Antibody changes against a Helcococcus kunzii adhesin domain-containing protein

A phenylalanine on a β-strand, with a leucine and a methionine nearby, is the landmark of this site on the adhesin domain-containing protein of Helcococcus kunzii. The binder was an antibody Fv, numbered sequentially along each chain. All structures and binding effects here were inferred by computation, not observed in experiments.

Target: MVTVKTLEELIKEISKENNTIEVAGSILIPQSLKLAKGVKISGSEDLGFLSFSEGGLVLNADNDVKNLMISATPSGRAIYLESSKKDLGTIKLENLTVTGQVQILTRRSNNKEN

Starting Fv: VH: QVQLKQSDAELVKPGASVKISCKASGYTFTKYLIHWVKQKPEQGLDWIGYIAPKFNFAKYNEKFKDKVTLTADKSSSTASMHLNSLTSEDSAVYFCKRYENGIEYWGQGTTLTVSS VL: DILMTQSHKFMSTSVGDRVSITCKASQDVRKYLAWYQQKPGRSPKVLIYSASKRATGVPDRFTGSGSGTDFTLTISNVQSEDLTDYFCQQDYKWPLTFGVGTKLELK

Computed backbone of the complex, before any changes:
Amino acid sequence: MVTVKTLEELIKEISKENNTIEVAGSILIPQSLKLAKGVKISGSEDLGFLSFSEGGLVLNADNDVKNLMISATPSGRAIYLESSKKDLGTIKLENLTVTGQVQILTRRSNNKEN
Amino acid sequence: QVQLKQSDAELVKPGASVKISCKASGYTFTKYLIHWVKQKPEQGLDWIGYIAPKFNFAKYNEKFKDKVTLTADKSSSTASMHLNSLTSEDSAVYFCKRYENGIEYWGQGTTLTVSS
Amino acid sequence: DILMTQSHKFMSTSVGDRVSITCKASQDVRKYLAWYQQKPGRSPKVLIYSASKRATGVPDRFTGSGSGTDFTLTISNVQSEDLTDYFCQQDYKWPLTFGVGTKLELK
């Protein structure tokens, strides 16, 4: 598990497949960030706030996101996944406080599934 | 039911400071941002910033960062906006609000009058 | 900052009519636009979010459309209580910015 407190540390660690990351601070993020496959990211009870100036947290296969506050703009996509083709394994979202939308779109003949 | 109750109208002199409060009830205070908005007649609305009460973390509109300080007191479920070095340009109605998709909660507004 | 422009400060209409209020953004805000109604002495009330999604409890006669830079709030079958102020807000990026509003008046 790697602890991150800054934007630079966060960007570095989310790019590593199957990495386990703890967010220990409030981080301002200028644009969407995409998690690498298998990344697990969590905050603590009192720490772990990601504030997006635009965009949001973009999910990938086998991501586990928990114990965070995640803020986009009020109508923005704070957490999203747009995948039309690939097996996504298990996406886990747990104990999140979200400002903005959570949008999970998977391909199944225009049928929407969570 | 969610309510945001703001402090009473203020009449203050130029150069003074003022604190406008926003007491939240009917929800878990630490789970939502509180935003602040300034409204002047004929000039419309300005977004001032927000406070994240759980983290005591504030984000500011750059045009207000030297004028405004946002705080939150978890024990009283109260968000506060402190305005310094008041001028007539600060005379406005100030709102606190909580955004939520499809439902928004606004305080009743606090009128600040800075008279010379 | 993204400038939001409502070209008509005032618009006249009659009860039962259809009216459209416009809002233009200085740059692409995609669909991140909200419409508000404000009655005198009251706090604003959200009508539309995400350009076209009706807020909870808002009558069907209010519809939003547009994307990118050009947006429209349409009120069909105008009621007497609809004769008030309307303004747009972008929430594509910080800082959030508002139009100065359009007052809908009785013809």

That phenylalanine, target F49, lay under heavy-chain CDR-H2, while the light chain covered target E54 and the loop from T73 to G76. Each mutant was compared with the parent sequence, meaning the best design up to that point.

1. Light-chain Y92G was about level with the parent sequence by the score. This CDR-L3 tyrosine had only grazed target E54 and T73, and glycine made a backbone hydrogen bond to T73. Light-chain K93 lost its packing against target E54, and light-chain R30 came near the like-charged target R77, so gains and losses may have cancelled.

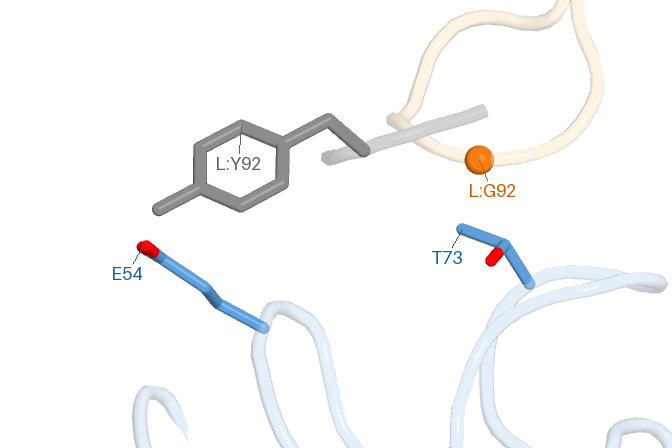
Light-chain Y92G beside target E54 and T73, with the old side chain gray, the new one orange and target residues blue. In every panel, a dashed line is a polar contact in that particular model; a bond that most other predictions lack is treated as absent in the text.

2. Light-chain Y92S also left the score essentially unchanged. Serine merely brushed target T73, and light-chain R30 again approached target R77. With two small replacements tolerated, the ring seemed to contribute little.

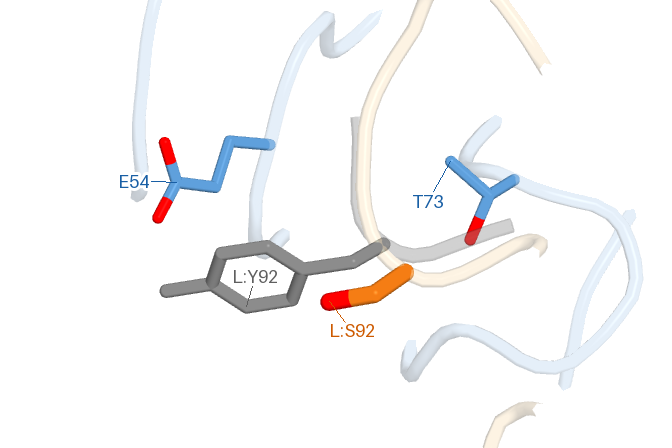
Light-chain Y92S with target E54 and T73.

3. Heavy-chain F57H + light-chain Y32W was strongly disfavored by the calculation. The CDR-H2 phenylalanine had rested on target S26, L28 and F49, and the CDR-L1 tyrosine on target S75 and G76. The mutant could not be placed reliably. A polar ring on a greasy patch or a bulkier ring against the loop could have been responsible.

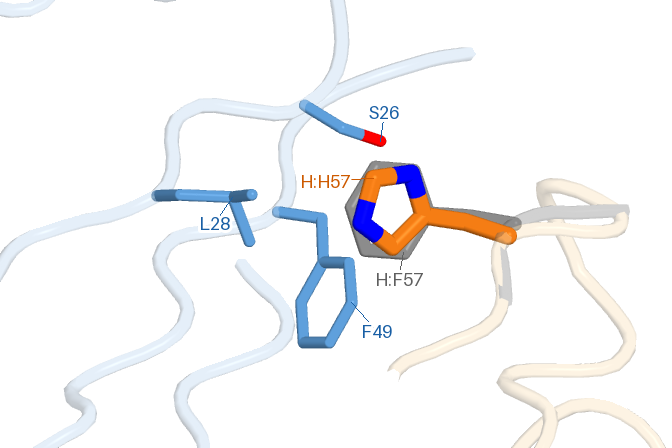
Heavy-chain F57H with target S26, L28 and F49.

4. Heavy-chain A52F was far inferior by the score. The CDR-H2 alanine had sat against target F49, and phenylalanine touched both F49 and M69. The added contact does not explain the loss, though a large ring may have crowded a spot suited to a methyl group.

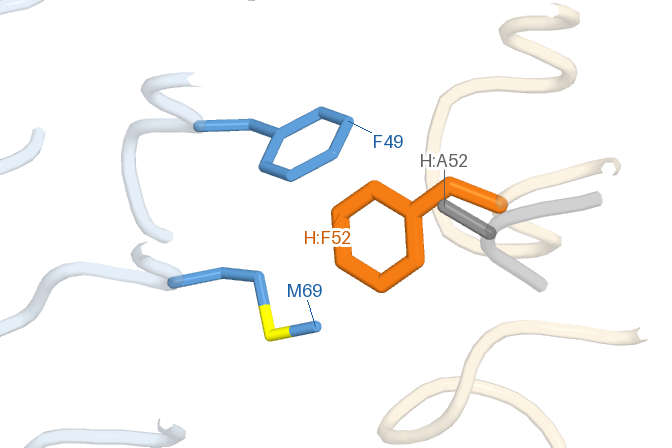
Heavy-chain A52F with target F49 and M69.

5. The calculation heavily disfavored light-chain D91S. This CDR-L3 aspartate had lain against target P74 and S75, hydrogen bonding to the side chain and backbone of S75 while its own backbone bonded to T73. Serine left the binding mode uncertain, probably because a short hydroxyl side chain could not replace the carboxylate's bonds.

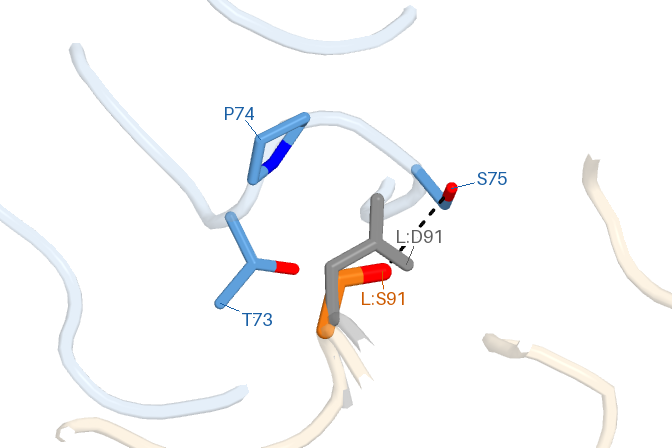
Light-chain D91S with target T73, P74 and S75.

6. Light-chain Y32L made no real difference to the score. Leucine covered target S75 and G76 as tyrosine had, suggesting that this CDR-L1 contact needed neither an aromatic ring nor a hydroxyl.

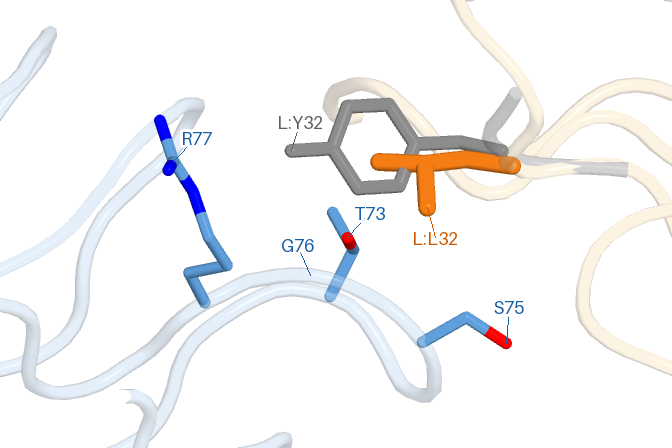
Light-chain Y32L with target T73, S75, G76 and R77.

7. Heavy-chain F55W was inferior by the score. In CDR-H2, tryptophan met the same target residues as phenylalanine: L47, G48, F49 and M69. The contacts offer no clear cause, but the larger indole may have fitted this hydrophobic surface less comfortably.

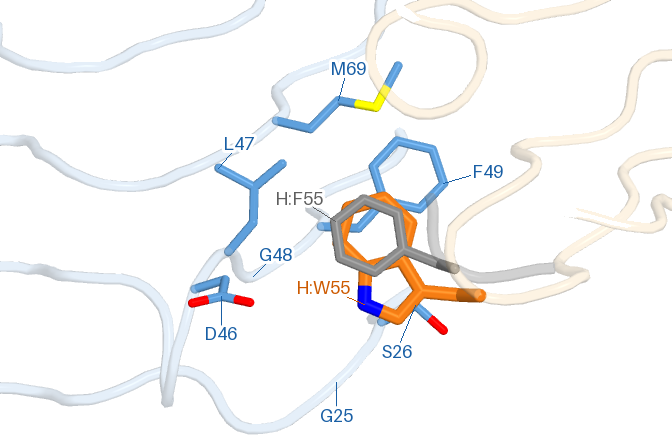
Heavy-chain F55W with target G25, S26, D46, L47, G48, F49 and M69.

8. The calculation was indifferent to light-chain S50T. Both residues only skimmed target S75 and Q101 from CDR-L2, so the extra methyl group presumably had little to engage.

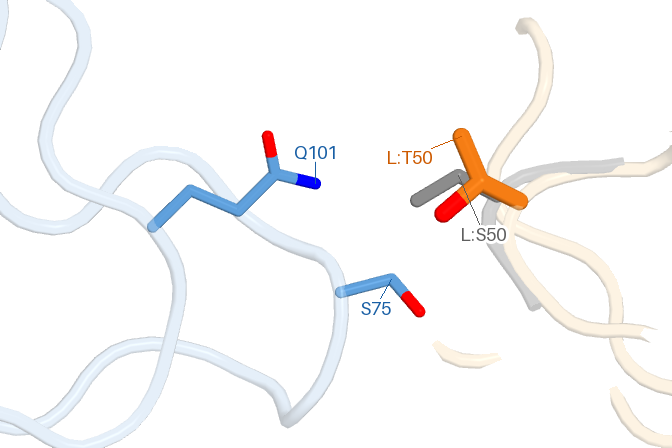
Light-chain S50T with target S75 and Q101.

9. Light-chain D91Y proved far inferior by the score. No dependable complex emerged to replace the one in which aspartate gripped target S75. Since both a small and a large neutral residue had now fared badly, the likely requirement was the carboxylate, which accepts hydrogen bonds well from hydroxyls and backbone amides.

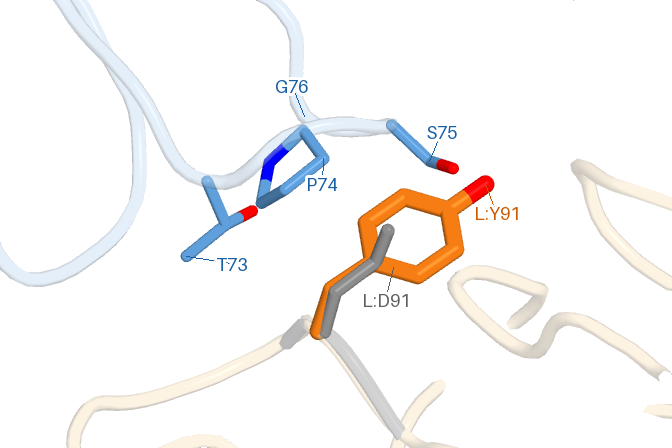
Light-chain D91Y, laid onto the earlier design's pose, with target T73, P74, S75 and G76.

10. Heavy-chain F55I + Y99W was sharply disfavored by the calculation. The changes put a branched side chain in place of the ring on target L47, G48, F49 and M69, and enlarged the CDR-H3 ring that had leaned on target P74. The resulting pose was too uncertain to interpret, and neither change could be singled out.

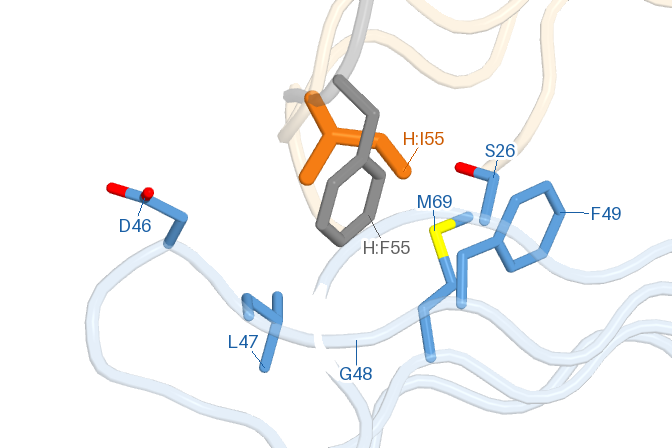
Heavy-chain F55I with target S26, D46, L47, G48, F49 and M69.

11. With heavy-chain K31Q, the score stayed about where it was. Lysine and glutamine alike made only glancing contact from CDR-H1 with target M69 and T97, so the charge appeared dispensable. Light-chain R30 again drew near target R77, with no evident penalty.

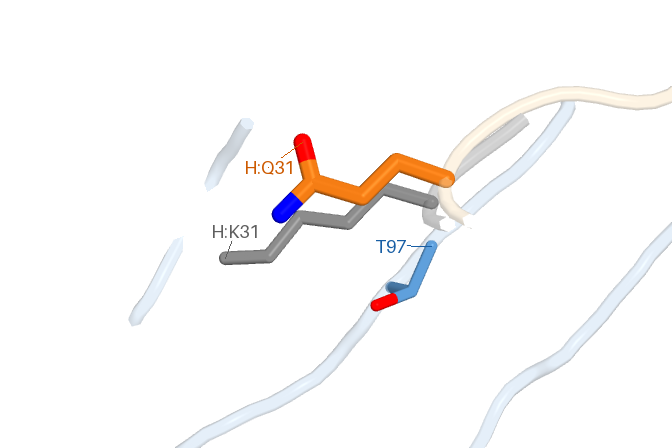
Heavy-chain K31Q with target T97.

12. Heavy-chain F57L + light-chain D91G was much inferior by the score. The pair removed both the ring on target S26, L28 and F49 and the carboxylate bonded to target S75, and no trustworthy pose remained. Losing the aspartate might have sufficed, given the earlier mutants, but the pair did not separate the effects.

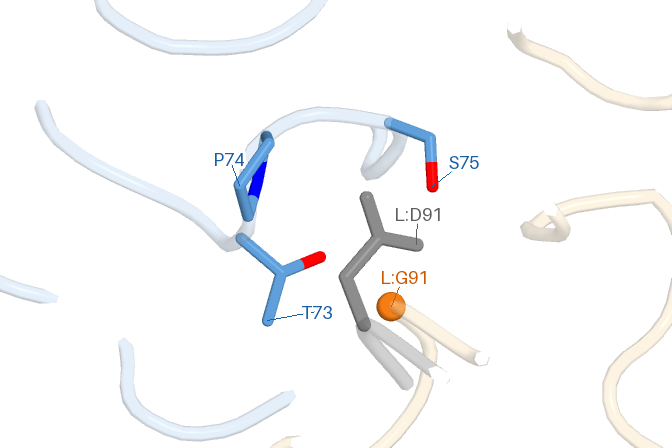
Light-chain D91G with target T73, P74 and S75.

13. The calculation strongly disfavored heavy-chain L33V + Y50W. The CDR-H1 leucine had contacted target M69 and T99, while the CDR-H2 tyrosine had lain against target F49 and hydrogen bonded to S51. The mutant's placement was unresolved. Valine's shorter reach, tryptophan's bulk and the missing hydroxyl were all plausible causes.

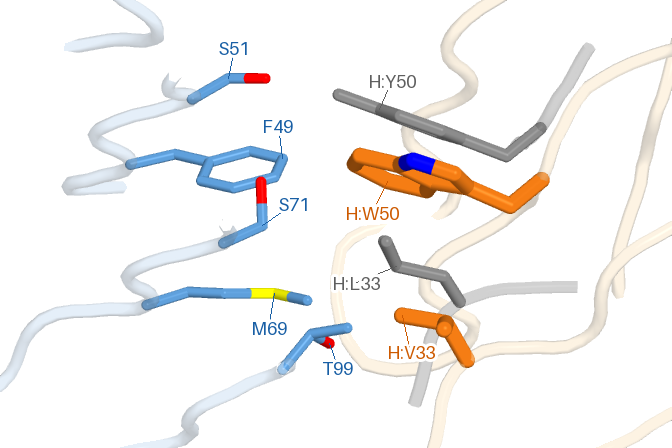
Heavy-chain Y50W + L33V with target F49, S51, M69, S71 and T99.

14. Heavy-chain L33E + F55V was superior by the score and became the parent sequence. Glutamate gave up leucine's contact with target M69 but stayed against T99 and hydrogen bonded to both S71 and T99, a natural match for those strand hydroxyls. Valine kept target L47, F49 and M69 while losing G48. Heavy-chain A52 shifted from target F49 to M69, and light-chain D91 lost contact with target P74. The new hydrogen bonds are an attractive explanation, but neither change was tested alone.

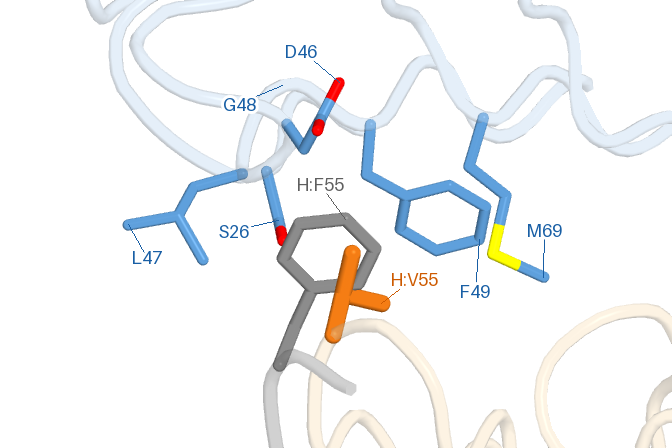
Heavy-chain F55V with target S26, D46, L47, G48, F49 and M69.

15. Light-chain K31N was neither favored nor disfavored by the calculation. Neither residue at this CDR-L1 position kept a lasting contact with the target, which probably explains the flat result.

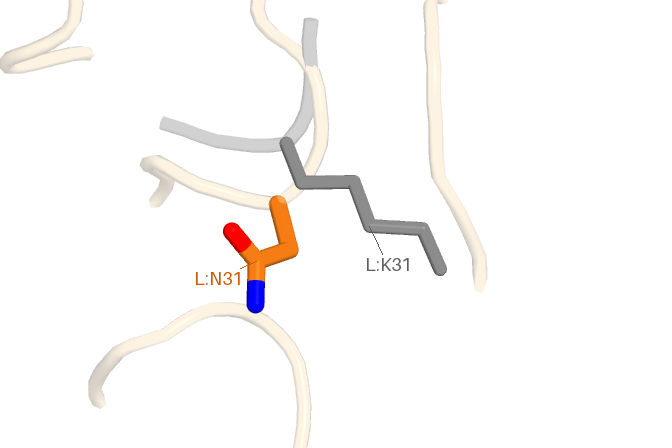
Light-chain K31N, with no target residue close enough to be drawn.

16. Heavy-chain F57L, this time alone, was far inferior by the score. Leucine still reached target F49 but lost S26 and L28. Hydrophobicity by itself was apparently insufficient, and the broad, flat phenyl ring seemed necessary to span these strand residues.

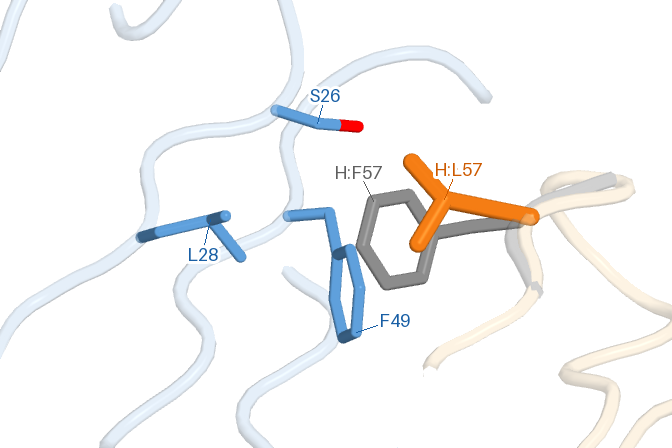
Heavy-chain F57L with target S26, L28 and F49.

17. Heavy-chain K54R + N101T was heavily disfavored by the calculation. The CDR-H2 lysine had by now settled against target T97. Arginine kept that contact, hydrogen bonded to T97, reached M69, and formed a salt bridge with E45 and a hydrogen bond to its backbone. Heavy-chain K74 also paired with target D46. In CDR-H3, threonine lost asparagine's faint contact with target Q101. These mostly richer contacts do not account for the outcome, and either change could have caused it.

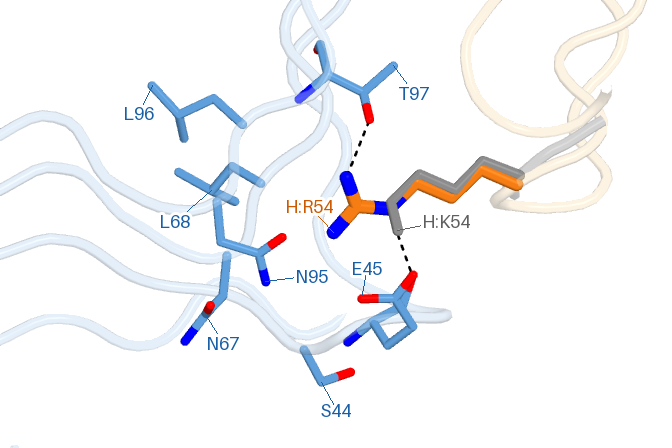
Heavy-chain K54R with target S44, E45, N67, L68, N95, L96 and T97.

18. Light-chain W94S was far superior by the score and was carried forward. The CDR-L3 tryptophan had hydrogen bonded to the backbone of target F52 and pressed against S53, T73 and P74. Serine kept only S53, adding a backbone-to-backbone hydrogen bond with it. Meanwhile, heavy-chain Y50 gained packing against target F49 and a hydrogen bond to S71, and heavy-chain K59 reached target L28. Removing the indole may have let both chains settle more snugly.

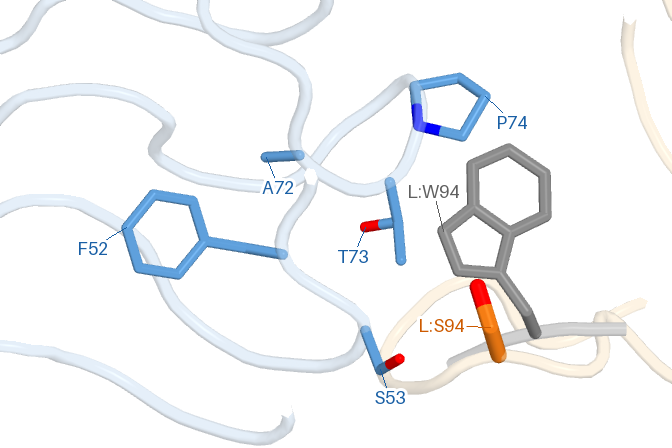
Light-chain W94S with target F52, S53, A72, T73 and P74.

The best design overall carried heavy-chain L33E + F55V and light-chain W94S. It was far superior to the starting Fv by the score, and its interface was predicted with confidence.

Final Fv: VH: QVQLKQSDAELVKPGASVKISCKASGYTFTKYEIHWVKQKPEQGLDWIGYIAPKVNFAKYNEKFKDKVTLTADKSSSTASMHLNSLTSEDSAVYFCKRYENGIEYWGQGTTLTVSS VL: DILMTQSHKFMSTSVGDRVSITCKASQDVRKYLAWYQQKPGRSPKVLIYSASKRATGVPDRFTGSGSGTDFTLTISNVQSEDLTDYFCQQDYKSPLTFGVGTKLELK

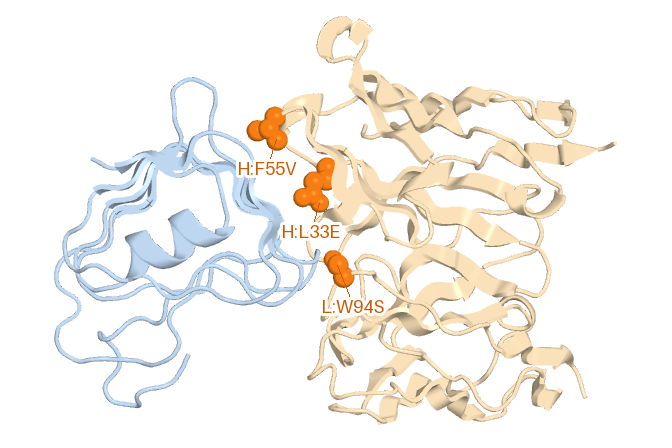
The whole final complex, with the target pale blue, the binder pale orange and side chains that differ from the start as orange spheres.

On the hydrophobic patch around target F49, the predictions favor heavy-chain F57 spanning S26, L28 and F49, a small residue at heavy-chain 52, and heavy-chain Y50 combining ring contact with hydrogen bonds to target S51 and S71. They also favor, as a pair, heavy-chain E33 facing the hydroxyls of target S71 and T99 and the compact heavy-chain V55 against target L47, F49 and M69.

On the loops, the predictions favor the light-chain D91 carboxylate at target S75 and a small serine at light-chain 94, its backbone bonded to target S53. Heavy-chain Y99 and light-chain L96 covered target P74, and light-chain K93 formed a salt bridge with target E54, although none was tested alone. Light-chain 31, 32, 50 and 92 and heavy-chain 31 tolerated the changes tried. The predictions argue against larger rings at heavy-chain 52 and 55, tryptophan at light-chain 94, and replacing heavy-chain F57 or light-chain D91. Added contacts alone were a poor guide to predicted binding.